The target is dihydrofolate reductase.

Target sequence: MVRSLNSIVAVCQNMGIGKNGDLPWPPLRNEFKYFQRMTMMTTAEGKQNVLIMGRRTWFSIPEKNRPLKDRINIVLSRELKETPKGAHCLAKSLDDALVLLDSPELKSKIDVVWIIGGSSVYKAAMAKPVHQRLFVTRILHEFESDTFFPEIDLEKYKLLPEKEETQTGYDRSL

Starting binder sequence: QEGLTPEERARVAREAIEEARRRAIEIARERLEQPEKFEGMEEGKTYDVELPGNTPLRVRIVNGRAVQLFFSFSIRLELVN

Folding the sequences together gives this model.
Amino acid sequence: MVRSLNSIVAVCQNMGIGKNGDLPWPPLRNEFKYFQRMTMMTTAEGKQNVLIMGRRTWFSIPEKNRPLKDRINIVLSRELKETPKGAHCLAKSLDDALVLLDSPELKSKIDVVWIIGGSSVYKAAMAKPVHQRLFVTRILHEFESDTFFPEIDLEKYKLLPEKEETQTGYDRSL
Amino acid sequence: QEGLTPEERARVAREAIEEARRRAIEIARERLEQPEKFEGMEEGKTYDVELPGNTPLRVRIVNGRAVQLFFSFSIRLELVN
């Protein structure tokens, strides 16, 4: 069922993605338009995409924007006792989330599965023996960071060619 | 997969990423050289400017000119076997 994982991330020049549970860079209004567009785009009618995220990523989203609209929001946490307010599902691990998505209730309803952070969730996803796509926005500035995107082994990846919709600048996980 | 060795794939990917970076920088530079595109923007204020290819450019108006604060570009990578 789940045969492909799609990670979407914004990184600064030192591969940083976080600082003290938040983004390393100042609030960048409207920087998530690319993120929204890419993660909402489905390949089939009547289906919704899935967002898989860690607990810190979930709570970094302003409450007014939770859940991220028109997508199934799944939070990963071993510490939370119940599904956070507004989230659709809670799972203890990425593996548990993937089993949930393969259930009869969800399998026919979902389309693209997105990994939206944080660092440990990206790492777990990229280690899965499934097809991988990485949507990476490079912010051309250094920011102090304590959390980083996993190393990308360029021997194992190819850059997708530029087409009608590439070279976007905003997007990134929240 | 036939064609490129792992080492050649990594080299090609690095070159393509660098080319994407250079292109994004050039697009931003070209916009900054067009003062009419910032007409009406207020001194000292920060604006997000969208560029061709969705290359966002954040500027501040300083002495009537747009000064680049930072910009970004996006790439897509796909795992191969």

All structures and outcomes described here are computational predictions, not experimental measurements.

## Round 1: Glu7→Ala

Glu7→Ala is predicted to be neutral relative to the template, the best design so far, which at this point is the starting binder. Glutamate and alanine alike only graze the target's Glu155 from the binder's first helix, so shortening this side chain probably removes little. The edit is not retained.

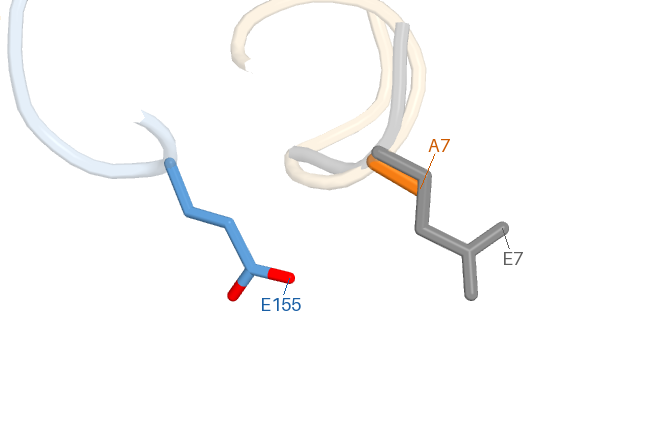
Glu7→Ala near target Glu155, with the old side chain gray, the new one orange and the target blue. In every panel, a dashed line is a polar contact in that particular model; some don't hold up in repeat predictions, and the text doesn't count them.

## Round 2: Phe73→Asp + Val80→Tyr

Phe73→Asp + Val80→Tyr leaves the modelled interaction about as strong as before. In the binder's third strand, Phe73 lies against target Arg138 and Leu140; aspartate exchanges this packing for a salt bridge to Arg138 and preserves the backbone hydrogen bond. In the terminal loop, Tyr80 adds target Tyr157 to valine's contacts with Lys156 and Lys158. The edits may be individually harmless or may cancel, and neither is kept.

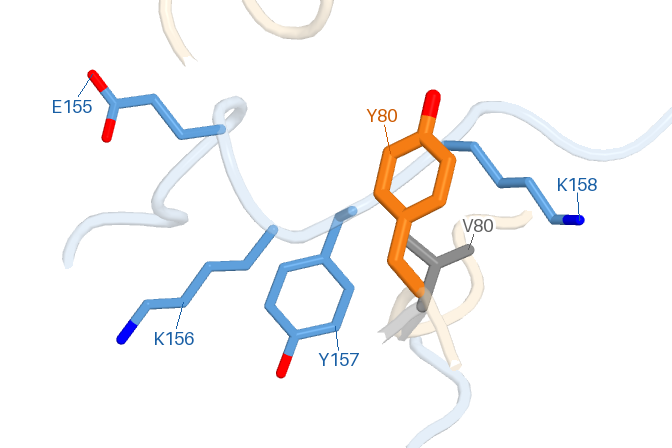
Val80→Tyr beside target Lys156, Tyr157 and Lys158.

## Round 3: Phe73→Glu + Val80→Asp

Phe73→Glu + Val80→Asp underperforms in silico. Like aspartate, Glu73 trades packing for a salt bridge with target Arg138. Asp80, however, loses both the backbone hydrogen bond to target Lys156 and the packing against Lys156 and Lys158. This detachment is the likelier cause, although neither edit is isolated. The template stands.

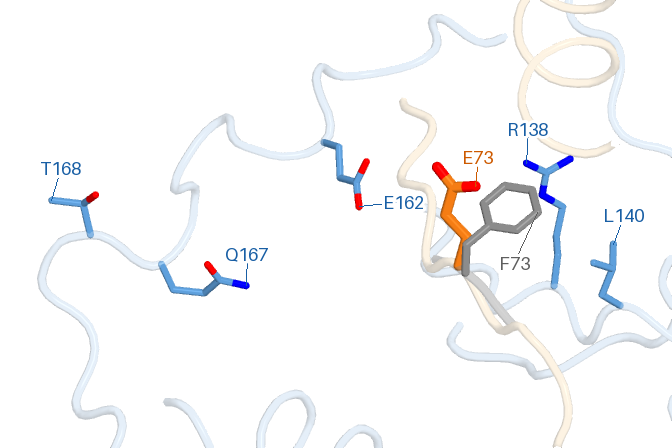
Phe73→Glu with target Arg138, Leu140 and Glu162.

## Round 4: Arg58→Lys

The predicted effect of Arg58→Lys is negligible. From the binder's second strand, arginine only skims target Pro27, Leu28 and Arg29, and lysine, with the same charge, remains loosely placed by Pro27 and Leu28. A salt bridge appears between binder Glu50 and target Lys33 without evident benefit, and Arg58 stays.

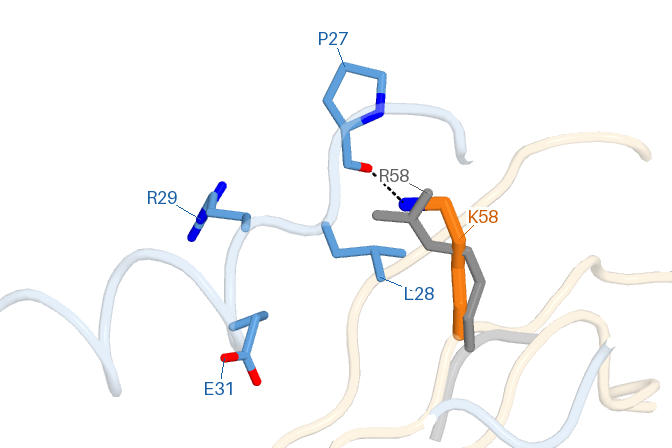
Arg58→Lys near target Pro27, Leu28 and Arg29.

## Round 5: Phe73→Pro

With Phe73→Pro, the modelled interaction gets weaker. Proline retains contact with target Leu140 and a backbone hydrogen bond to Arg138, but its side chain does not engage Arg138, as phenylalanine and both acidic replacements do. Proline also lacks an amide hydrogen and generally suits strands poorly. Either feature could explain the loss, and the edit is discarded.

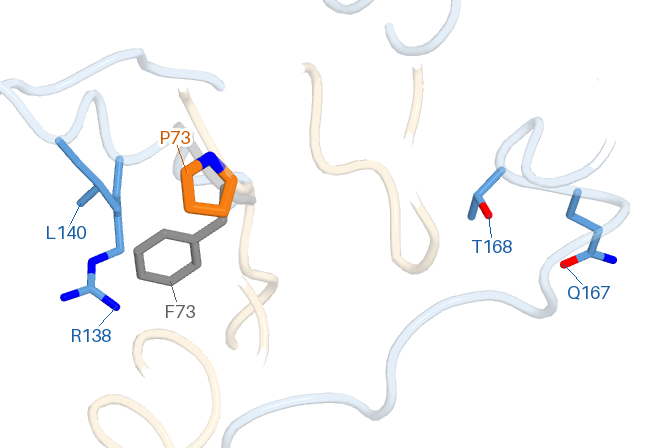
Phe73→Pro alongside target Arg138 and Leu140.

## Round 6: Ile17→Leu + Arg76→Glu

Ile17→Leu + Arg76→Glu matches the template in silico and is not adopted. In the first helix, leucine reproduces isoleucine's hydrophobic contacts with target Leu154 and Leu159. In the third strand, Glu76 replaces arginine's links to target Glu165 with a salt bridge to Lys163, still resting against Phe135 and Leu160. Either charge finds a partner here, which may explain why the reversal is tolerated.

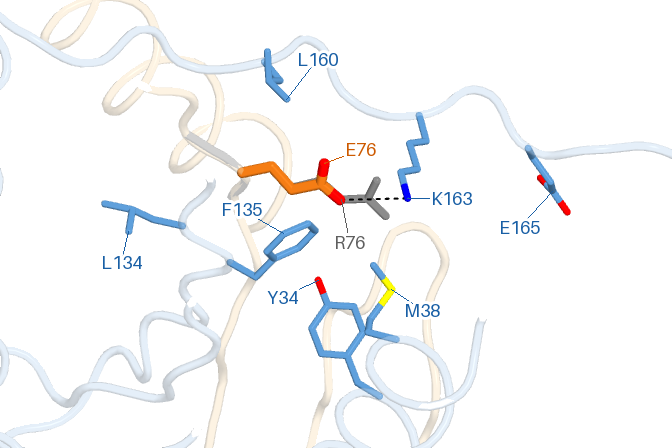
Arg76→Glu among target Phe135, Leu160, Lys163 and Glu165.

## Round 7: Arg9→His

Arg9→His is predicted to be neutral. Arginine, in the first helix, donates a hydrogen bond to the backbone of target Glu155, whereas the shorter histidine simply leans against that residue. Nearby, binder Arg14 gains contact with target Leu154 and binder Ile17 loses target Leu159. These shifts appear to balance, and the template is unchanged.

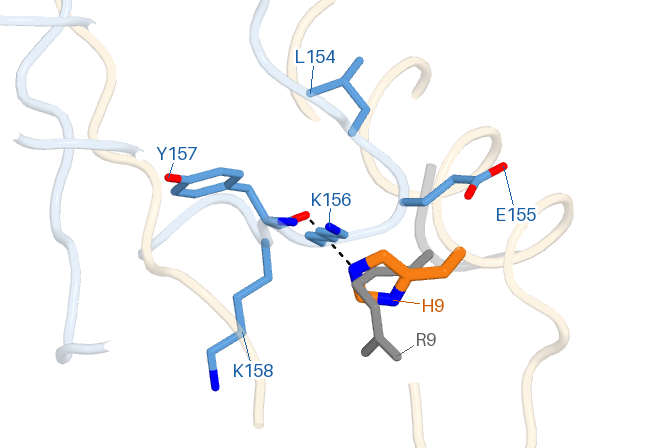
Arg9→His beside target Leu154 and Glu155.

## Round 8: Ile17→Phe + Phe70→Tyr

The predicted effect of Ile17→Phe + Phe70→Tyr is negative. Tyr70, in the third strand, preserves phenylalanine's contacts with target Leu28, His141 and Phe143. Phe17 gives up target Leu154 and Leu159 and merely brushes Arg138. Since isoleucine and leucine both reach those leucines, an aromatic ring may be too bulky here, though a cost from Tyr70 cannot be excluded. Both edits are dropped.

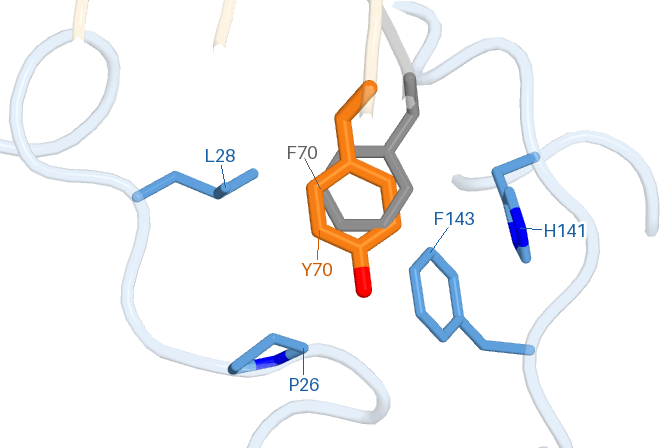
Phe70→Tyr with target Leu28, His141 and Phe143.

## Round 9: Pro6→Val + Thr55→Asp + Glu78→Asp

Pro6→Val + Thr55→Asp + Glu78→Asp is predicted to be deleterious. Val6, in the first helix, touches target Glu155 as proline does. In the second strand, where threonine has no steady partner, Asp55 meets target Leu28 and hydrogen-bonds to the backbone of Arg29 and Asn30. In the third strand, Asp78 keeps the salt bridge to target Arg133 but loses glutamate's packing against His131 and Arg133. Its shorter reach may be responsible, although the edits cannot be separated. None is retained.

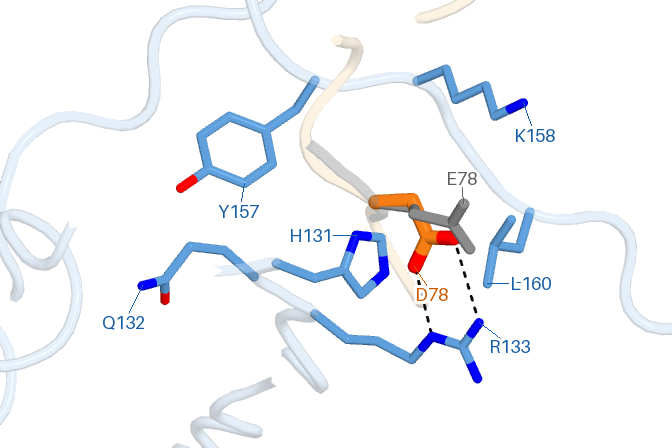
Glu78→Asp among target His131, Arg133, Lys158 and Leu160.

## Round 10: Arg76→Val + Val80→Ile

Arg76→Val + Val80→Ile outperforms the template in silico. Val76 gives up arginine's bonds to target Glu165, retains Phe135 and Leu160, and touches Arg133. Ile80 extends valine's packing against target Lys156 and Lys158 to Tyr157. A β-branched, strand-favoring valine plausibly suits the nonpolar surface opposite position 76, and Tyr80 also reaches target Tyr157 in round 2 without net gain, but neither edit can be credited alone. Both enter the template.

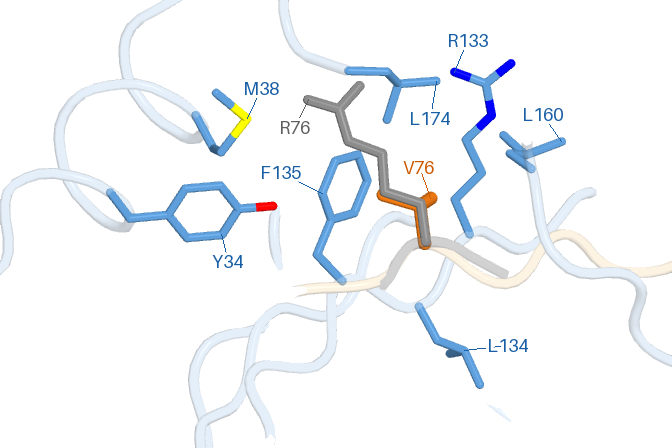
Arg76→Val beside target Arg133, Phe135 and Leu160.

## Round 11: Phe71→Val

With Phe71→Val, the modelled interaction gets stronger. Both residues lie against target Leu140 and pair with its backbone from the third strand, so the local contacts do not explain the gain. Elsewhere, binder Arg21 now reaches Leu140, and binder Glu78 forms a salt bridge with target Lys158. A smaller side chain may let the helix approach more closely. Val71 is carried forward.

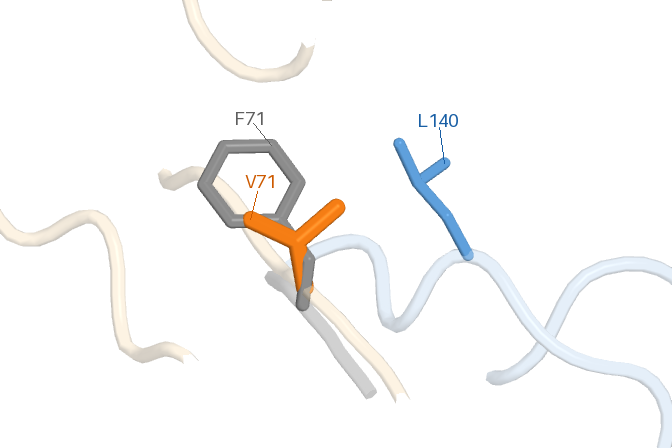
Phe71→Val next to target Leu140.

## Round 12: Val71→Leu

Val71→Leu has no appreciable predicted effect. Leucine makes the same backbone hydrogen bond and side-chain contact with target Leu140. This suggests that the position favors an aliphatic residue smaller than phenylalanine, with no particular need for β-branching. The template keeps valine.

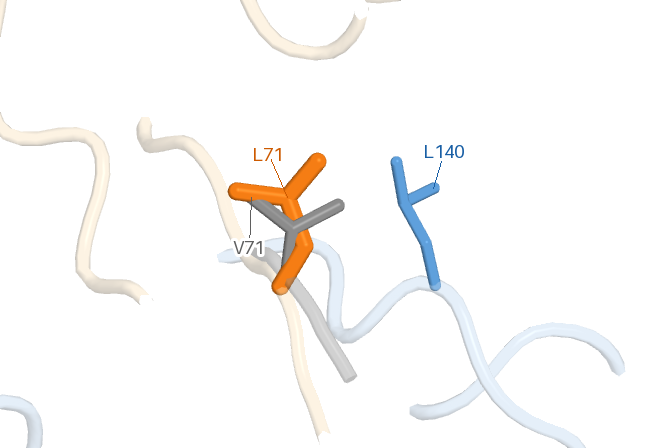
Val71→Leu next to target Leu140.

## Round 13: Pro56→Asn + Arg58→Tyr + Leu79→Glu

Pro56→Asn + Arg58→Tyr + Leu79→Glu is predicted to be beneficial. In the second strand, Pro56 only rests against target Asn30, whereas asparagine adds hydrogen bonds to Asn30 and Glu31. Arg58, which in this template bonds to the backbone of target Pro27, gives way to a tyrosine that lies against Leu28 and Glu31 and hydrogen-bonds to the latter. Binder Asp48 also engages target Asn30.

In the third strand, Glu79 loses leucine's contact with target Lys156, keeps Gln132 and Tyr157, and adds a hydrogen bond to the Gln132 backbone. The polar network around target Asn30 and Glu31 is a plausible source of the gain, but no variant isolates it. All three edits join the template.

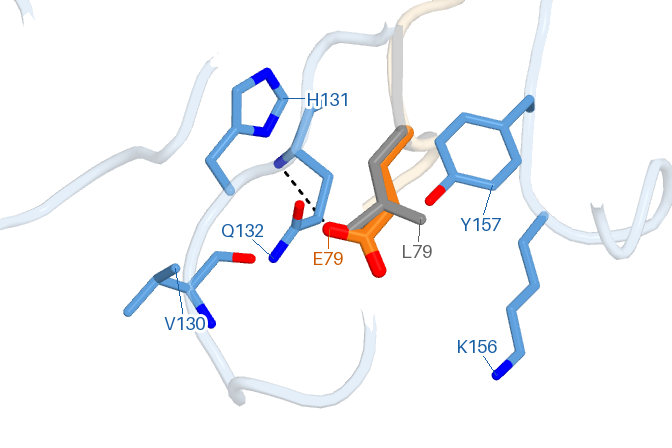
Leu79→Glu with target Gln132, Lys156 and Tyr157.

## Round 14: Arg14→Gln + Leu77→Phe + Glu78→Asn

Arg14→Gln + Leu77→Phe + Glu78→Asn performs on a par with the template in silico. Gln14 maintains the helix's contact with target Leu154. In the third strand, Phe77 adds target Val136 and Leu154 to leucine's hydrophobic neighbors, Leu134, Ile152, Tyr157 and Leu159. Asn78 hydrogen-bonds to target His131 and Arg133 but forfeits packing against them, along with the Arg133 salt bridge. Fuller packing at 77 may offset losses at 78. The edits are not kept.

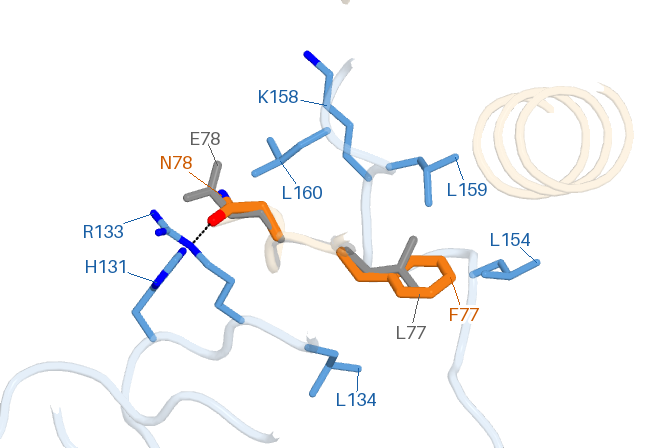
Leu77→Phe + Glu78→Asn among target His131, Arg133, Leu134, Leu154 and Leu159.

## Round 15: Ile25→Val + Glu79→Gln + Ile80→Val

After Ile25→Val + Glu79→Gln + Ile80→Val, the modelled interaction is essentially unchanged. The shorter Val25, in the first helix, nearly loses target Leu140, while Gln79 reproduces glutamate's contacts with target Gln132 and Tyr157. Val80 sheds packing against target Lys156 and Tyr157 but retains Lys158 and the backbone bond to Lys156. Within this combination, the lost packing and charge seem dispensable. The template stands.

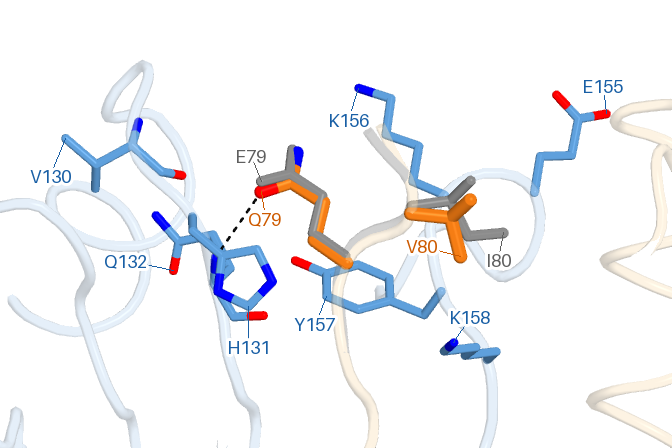
Glu79→Gln + Ile80→Val beside target Gln132, Lys156, Tyr157 and Lys158.

## The final design and the target's preferences

The best design, from round 13, carries Pro56→Asn + Arg58→Tyr + Phe71→Val + Arg76→Val + Leu79→Glu + Val80→Ile and far outperforms the starting binder in silico.

Final sequence: QEGLTPEERARVAREAIEEARRRAIEIARERLEQPEKFEGMEEGKTYDVELPGNTNLYVRIVNGRAVQLFVSFSIVLEEIN

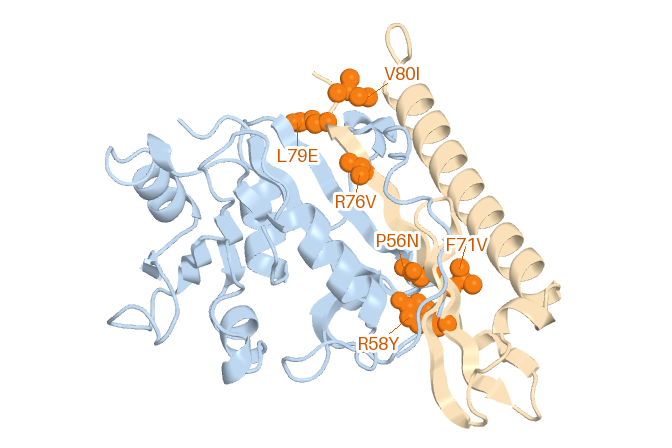
The final complex, with the target pale blue, the binder pale orange and side chains that differ from the start as orange spheres.

The predictions favor a binder whose residues 71 to 80 pair, backbone to backbone, with target Gln132 to Leu140 on one side and Lys156 to Leu160 on the other. The favored side chains are largely nonpolar: phenylalanine at 70 and 73, valine or leucine at 71, and hydrophobic residues at 75, 76, 77 and 80. Glutamate at 78 reaches target His131 and Arg133, while glutamate or glutamine at 79 suits target Gln132. Around this core, the models favor an aliphatic residue at 17 against target Leu154, and hydrogen-bonding residues at 56 and 58 facing target Asn30 and Glu31.

The predictions argue against proline at 73 and phenylalanine at 71. Less certainly, because the evidence comes from combined edits, they also disfavor phenylalanine at 17 and aspartate at 78 or 80.